# Editing a minibinder against a Clostridia DUF2087 protein

The target is a DUF2087 domain-containing protein from Clostridia.

Target sequence: MLFERGLAMIKDKYKVTKEESEKVFINYFKVENGNEILSTLPSKEKKKVIVLKYIMKNFEASKKYDYKQINRKLKEIYSDYATIRRHLIDYGFMERTRDCKYYWVNERM

Starting binder: QKLSKEEKELLEIILGILQQKFDNIASFLRKEAKKTGSKKLSKAIEILEKRFNKFEKEYEDFIESQ

The two are predicted to dock like this:
């Protein structure tokens, strides 16, 4: 869905204020035992992008995650972790090797 | 029932290949659905993704249980 150029256009199109981000967090996340749990994935693109940005706070920019590590982290956040994993790639927040062995933060985001 | 460490590693590699192939196919189909405006294709892709998500989880759970 999104190439690197498409990601830049999405960032420009969806200029997000701090207030909007906080409202989406309150509406879509619950905190349970110190863990931030996503209740549902928004259908609206702007809200979805905001949710994905919050999820990225769980990942370190200089670290590579194998497929077990990324899935384990996402399982702590949302039951349908594979959808989130695909969205993080599709929206350009993360990159991965062609064999899906390693994932890492896209620092251009 | 009893998988060696080497067998578990191989199954994990194979799952990774399947994930990459499926994600690439899904991405291509989503682009085609947008280009054509086909709501039928969009729905079919969503169904297929949900089915593959279940397979992926079951596969991971199996490997982890060994």
């Amino acid at each position: 869905m999104l190439f690197e150029r498409g990601l830049a256009m999405i960032k420009d199109k969806y200029k997000v204020t701090k207030e909007e981000s906080e409202k989406v967090f309150i509406n879509y996340f619950k905190v349970e035992n110190g863990n931030e749990i996503l209740s549902t994935l928004p259908s609206k693109e702007k809200k979805k992008v905001i949710v994905l940005k919050y999820i990225m706070k769980n990942f370190e920019a200089s670290k590579k995650y194998d497929y077990k590590q990324i899935n384990r982290k996402l399982k702590e956040i949302y039951s349908d972790y594979a959808t989130i994993r695909r969205h993080l790639i599709d929206y350009g927040f993360m990159e991965r090797t062609r064999d899906c062995k390693y994932y890492w933060v896209n620092e251009r985001m | 029932q009893k998988l060696s460490k080497e067998e578990k590693e191989l199954l994990e590699i194979i799952l990774g290949i399947l994930q990459q192939k499926f994600d690439n196919i899904a991405s291509f189909l989503r682009k085609e659905a947008k280009k054509t405006g086909s709501k039928k294709l969009s729905k079919a892709i969503e169904i297929l993704e949900k089915r593959f998500n279940k397979f992926e989880k079951e596969y991971e759970d199996f490997i982890e249980s060994q």

All structures here are computed, and every binding outcome is a prediction drawn from them rather than a measurement.

## Around the target's Arg86

Should we expect F22L+K31N to boost binding? No, the prediction is about level, so the starting design remains the parent, the design on which each candidate is built. In the binder's first helix, Phe22 rests against the target's Arg86, which the smaller leucine only grazes. Position 31 has no lasting contact before or after. A new hydrogen bond from the binder's Gln19 to target Asn71 may help offset the lost packing.

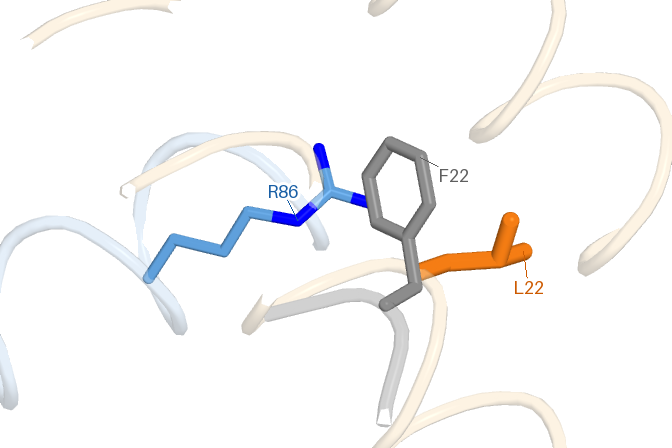
F22L beside target Arg86, with the old side chain in gray, the new one in orange and the target in blue. Here and below, any dashes link polar atoms that lie close in one sampled model; the text counts only contacts that most of the models share.

Does N24E+K57R sacrifice binding strength? No, predicted strength improves, and this candidate becomes the parent. Neither new side chain holds the target: position 24 stays free, and position 57, in the second helix, loses its faint touch on target Tyr81. Elsewhere, the binder's Gln20 and Ser27 gain hydrogen bonds to target Arg96 and Asp90, while some packing is lost. The benefit may therefore be indirect.

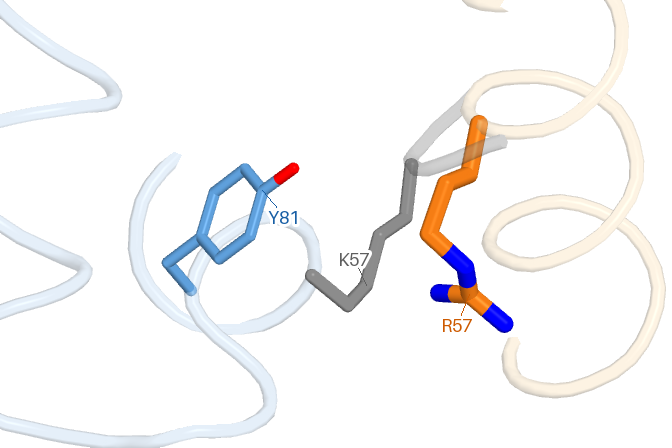
K57R near target Tyr81.

Would R30A+K50A make the binder better? Probably not; it looks worse, and no reliable bound arrangement emerges. The binder's Arg30 packs against and hydrogen-bonds to target His87 and forms a salt bridge with target Asp90, while its Lys50 pairs with target Asp80. Alanine can make neither charge pair, a plausible reason for the decline.

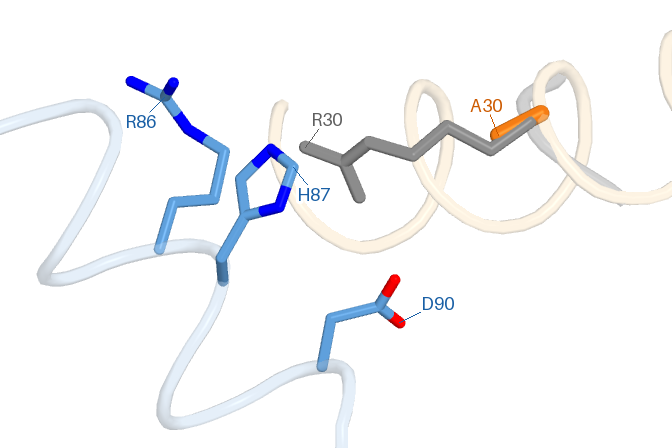
R30A overlaid on the parent's pose, with target Arg86, His87 and Asp90.

Should we expect F22A+K34S to boost binding? No, expect a decline. Alanine gives up most of Phe22's contact with target Arg86, and the short, neutral serine loses Lys34's packing and salt bridge with target Glu45. The binder also shifts position. Either loss could contribute.

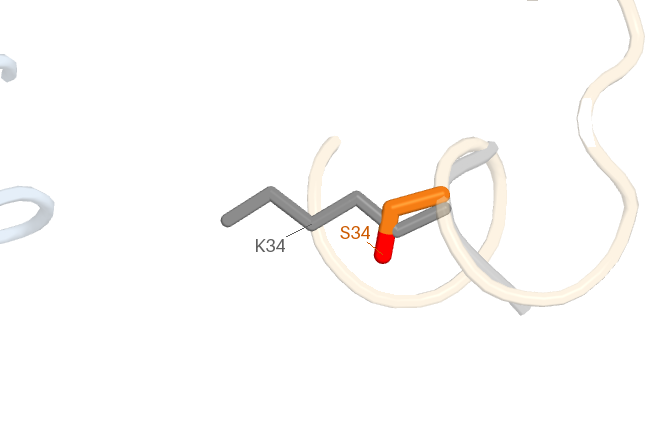
K34S with the old binder overlaid on the new pose, and no target residue near enough to draw.

## The target's Tyr67 and nearby side chains

Does E12P+E60F sacrifice binding strength? No, predicted strength is preserved, and the parent stays. The binder's Glu12 only brushes target Lys101, whereas proline packs against target Lys68. In the second helix, phenylalanine trades Glu60's hydrogen bond to target Tyr67 for broad packing on Tyr67, Lys68, Asn71 and Tyr81. The binder shifts and loses other contacts, including Gln20's bond to target Arg96, so gains and losses may cancel.

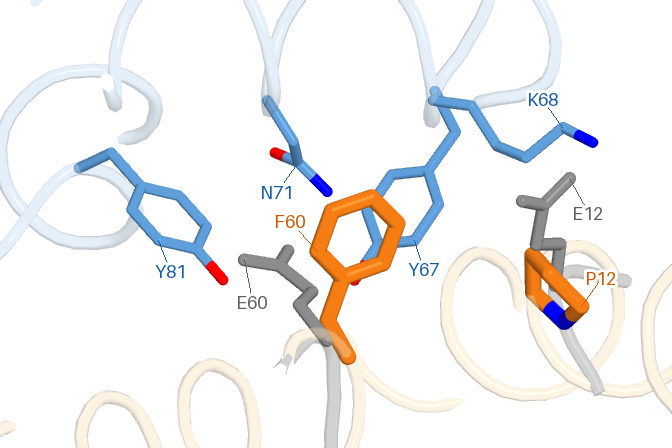
E60F and E12P with the old binder overlaid on the new pose, beside target Tyr67, Lys68, Asn71 and Tyr81.

Would Q20G+K50R make the binder better? Probably not; it looks unchanged, and the edits are dropped. Glycine removes Gln20's hydrogen bond to target Arg96, and arginine fails to keep Lys50's salt bridge to target Asp80. Both contacts seem dispensable, which casts suspicion on R30A in the earlier alanine pair.

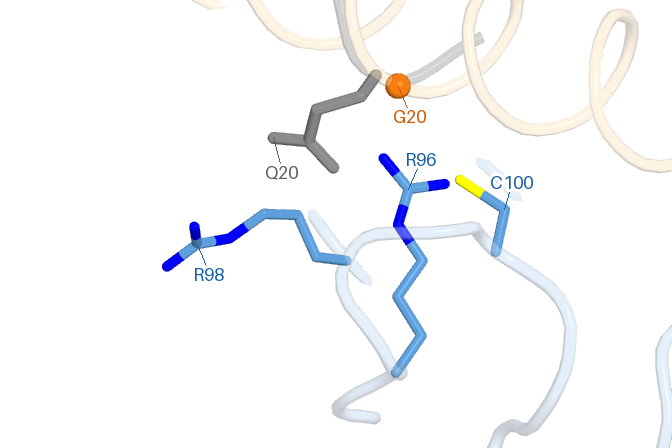
Q20G near target Arg96, Arg98 and Cys100.

Should we expect E12Y+S42A to boost binding? Yes, a boost is likely, and this is the new parent. Tyr12 swaps glutamate's glancing contact with target Lys101 for an equally light one with target Lys68, and position 42 stays clear of the target. The binder's Leu15 now packs against target Tyr67 as its Glu60 lets go. More nonpolar contact there may help, as may alanine's preference for helices, but the contacts do not settle it.

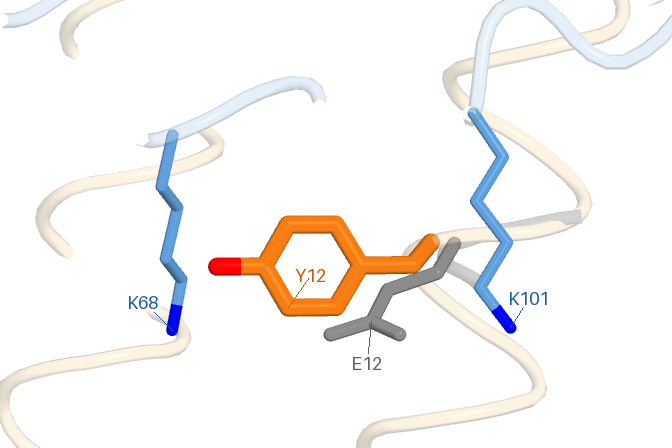
E12Y near target Lys68 and Lys101.

## The second helix and its partners

Does N53D+R57Q sacrifice binding strength? Yes, the predicted loss is large, with no dependable pose. The binder's Asn53 hydrogen-bonds to target Asp80, Thr83 and Arg86 and packs against target Ala82, while its Arg57 merely skims target Tyr81. Aspartate has asparagine's shape but cannot donate a side-chain hydrogen bond, and it would bring negative charge close to the target's Asp80. That makes N53D the likelier cause.

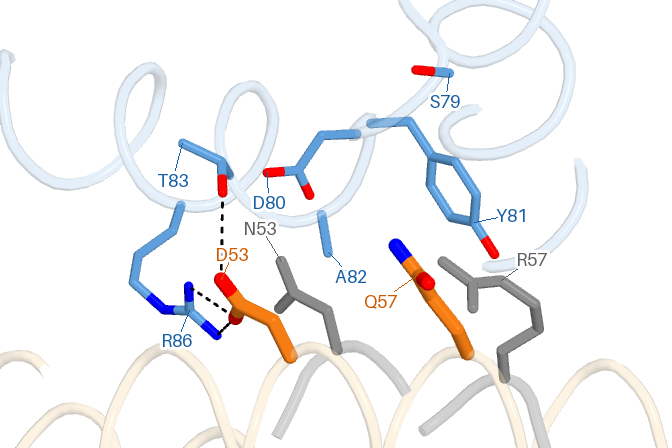
N53D and R57Q beside target Ser79, Asp80, Tyr81, Ala82, Thr83 and Arg86.

Would K34E+E49I make the binder better? Probably not; it looks far worse, and its placement becomes uncertain. Two salt bridges are at stake: the binder's Lys34 with target Glu45, and its Glu49 with target Arg86. The first edit would set like charges face to face, and the second replaces a charged partner with hydrocarbon.

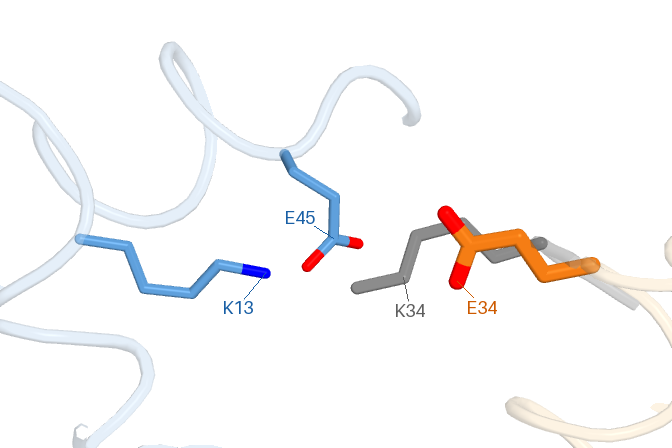
K34E overlaid on the parent's pose, with target Lys13 and Glu45.

Should we expect Y12F+E60D to boost binding? No, expect a steep decline, with no convincing complex. The binder's Tyr12 only grazes target Lys68, and its Glu60 lightly touches target Tyr67, Lys68 and Asn71. Losing a hydroxyl and shortening an acid are small changes, and these faint contacts do not explain the result.

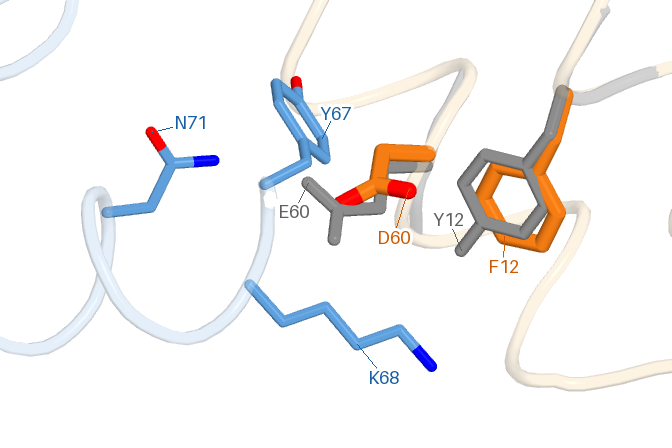
E60D and Y12F overlaid on the parent's pose, with target Tyr67, Lys68 and Asn71.

## The first helix opposite the target's Asp90

Does A26D+S27N sacrifice binding strength? Yes, the model predicts a heavy loss and cannot place the binder with confidence. Ala26 sits just within reach of target Arg86, and Ser27 hydrogen-bonds to target Asp90. Although aspartate might seem a good partner for arginine, it may crowd this spot or be repelled by the target's Asp90. Asparagine could also disrupt the serine's bond.

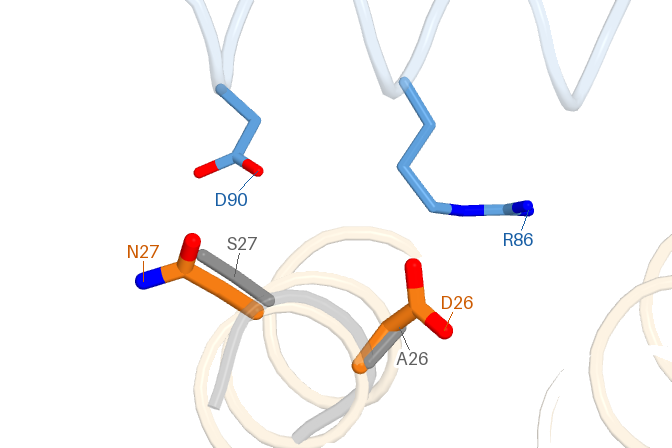
S27N and A26D overlaid on the parent's pose, with target Arg86 and Asp90.

Would S27R+R30K make the binder better? Probably not; it looks level with the parent, which stays. Lysine keeps only traces of Arg30's contacts with target His87 and Asp90, but the new Arg27 replaces serine's hydrogen bond with a salt bridge to that aspartate, despite lying near the target's positive Arg96. The charge pair seems able to move one helical turn. The binder's Lys34 also releases target Glu45 without a net predicted cost.

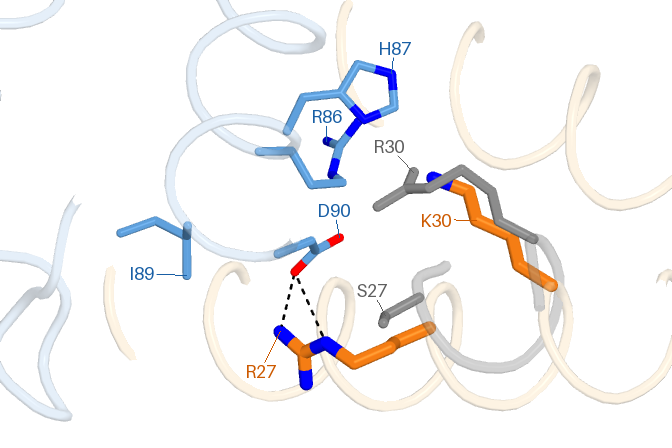
R30K and S27R beside target Arg86, His87, Ile89 and Asp90.

Should we expect D23T+S27I to boost binding? No, expect a sharp fall, with no trustworthy pose. The binder's Asp23 packs against and forms salt bridges with both target Arg86 and Arg96, charge pairs that neutral threonine cannot make. Isoleucine, meanwhile, offers target Asp90 no hydrogen bond. Stripping polar partners from this charged surface probably accounts for the fall.

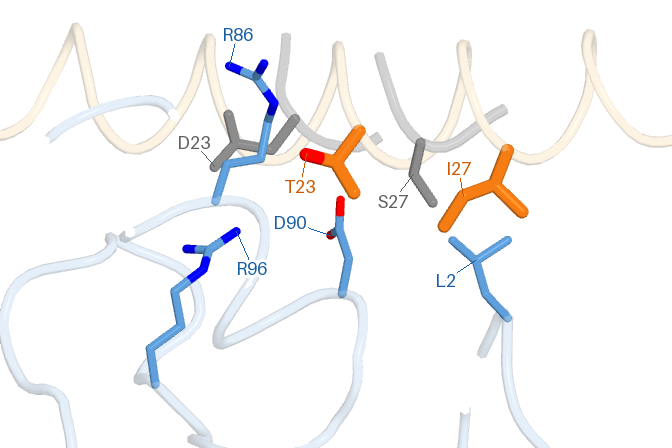
D23T and S27I near target Leu2, Arg86, Asp90 and Arg96.

## Both helices, from the target's Tyr67 to its Asp90

Does E49D+E60K sacrifice binding strength? Yes, a great deal of predicted strength goes, along with any well-defined pose. Aspartate may be too short to keep Glu49's salt bridge with target Arg86. Lysine in place of the lightly engaged Glu60 would put positive charge near target Lys68. Both explanations are plausible, and this pair cannot separate them.

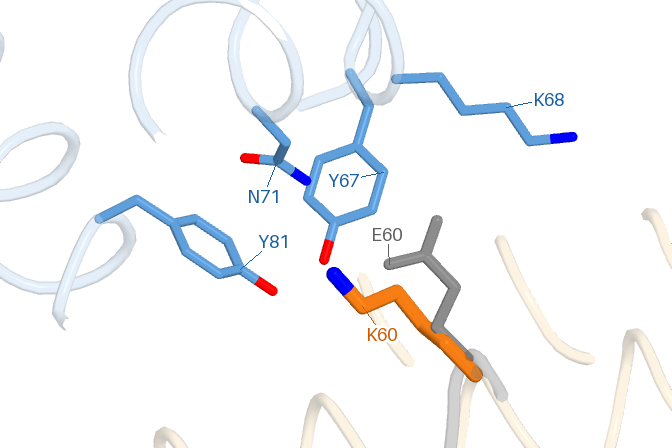
E60K overlaid on the parent's pose, with target Tyr67, Lys68, Asn71 and Tyr81.

Would Q19I+R57Q make the binder better? Probably, yes, and by a wide margin, so it becomes the parent. In the first helix, Gln19 hydrogen-bonds to and packs against target Tyr67. Isoleucine gives up the bond but packs against both target Tyr67 and Cys100, and the binder's Tyr12 now settles onto target Tyr67 and Lys68. Position 57 still only skims target Tyr81. A fuller hydrophobic cluster is the likely explanation, though the edits come together. The presence of R57Q here also strengthens the case against N53D earlier.

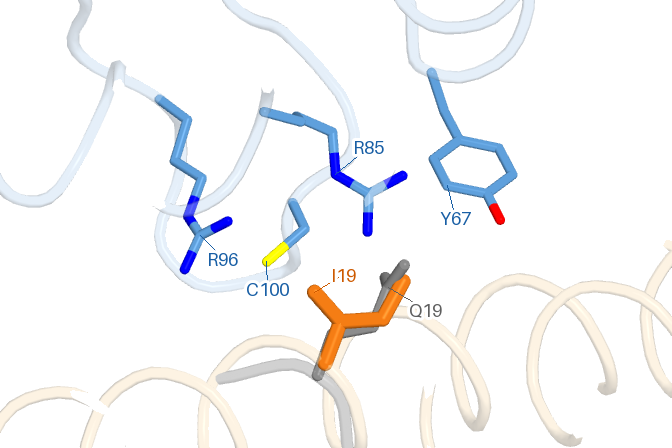
Q19I among target Tyr67, Arg85, Arg96 and Cys100.

Should we expect G16I+N53E to boost binding? No, expect a severe drop, with no credible bound position. The binder's Gly16 lies close to target Asp99 and Cys100, where isoleucine may not fit. Glutamate, like aspartate before it, would replace Asn53's neutral amide with an acid, likely upsetting its hydrogen bonds to target Asp80, Thr83 and Arg86.

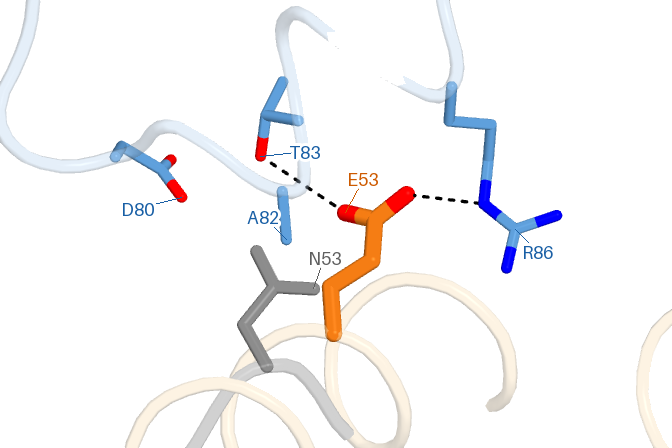
N53E beside target Asp80, Ala82, Thr83 and Arg86.

Does G16D+E64H sacrifice binding strength? Yes, the predicted loss is again large, and the pose is unresolved. Aspartate would add bulk and negative charge where Gly16 approaches target Asp99 and Cys100. In the second helix, mostly neutral histidine is a poor substitute in Glu64's salt bridge with target Lys68. Both substitutions at position 16 are consistent with a shortage of room, though neither is tested alone.

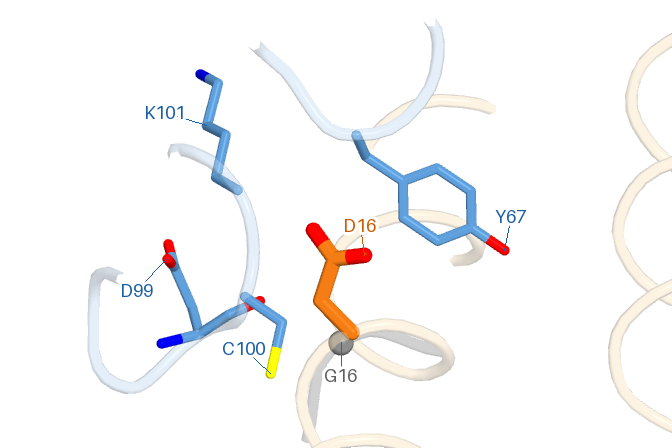
G16D overlaid on the parent's pose, with target Tyr67, Asp99, Cys100 and Lys101.

Would S27K+K31H make the binder better? Probably not; it looks much the same, and the parent stands. Lysine replaces Ser27's hydrogen bond to target Asp90 with a fleeting touch, and position 31 remains unengaged. The binder's Glu49 also loses its salt bridge to target Arg86, so neither that bridge nor the serine's bond appears essential.

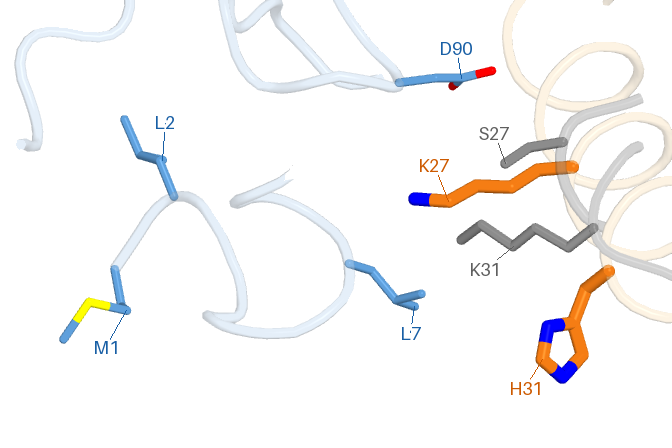
S27K and K31H near target Met1, Leu2, Leu7 and Asp90.

## The interface as a whole

The best design carries E12Y+Q19I+N24E+S42A+K57Q relative to the start. It is predicted to bind far better, with a confidently modelled interface.

Final binder: QKLSKEEKELLYIILGILIQKFDEIASFLRKEAKKTGSKKLAKAIEILEKRFNKFEQEYEDFIESQ

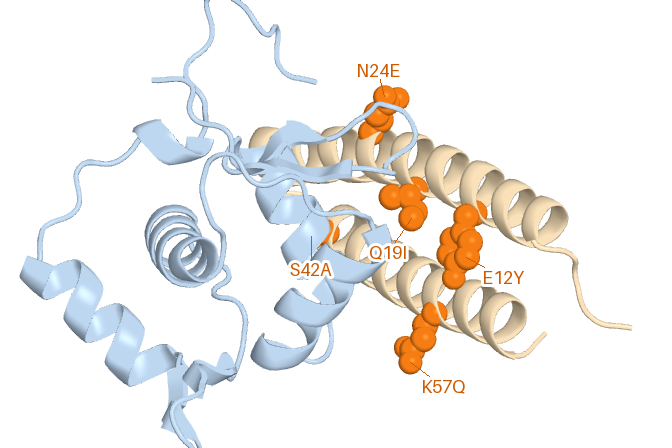
The final complex, with the target in pale blue, the binder in pale orange and side chains that differ from the start as orange spheres.

The predictions favor hydrophobic and aromatic packing on the target's Tyr67, supplied by the binder's Tyr12, Leu15 and Ile19, with the isoleucine also reaching target Cys100. They favor keeping glycine at neighboring position 16, and a sizable nonpolar side chain at 22 against target Arg86.

Around that packing, the modelled interface matches charges. The binder's acidic Asp23 meets target Arg86 and Arg96, its Glu56 meets target Arg85, and its Glu64 meets target Lys68. Target Asp90 appears to want a basic partner, from Arg30 or an arginine at 27, while the neutral amide of the binder's Asn53 suits target Asp80, Thr83 and Arg86. The binder's Gln20, Lys34 and Glu49 add polar contacts that seem less critical.

Although every edit is tested in a pair, the predictions suggest avoiding acids at binder positions 26, 34 and 53, bulk at 16, aspartate or lysine at 60, and the removal of charge from 23 or 30.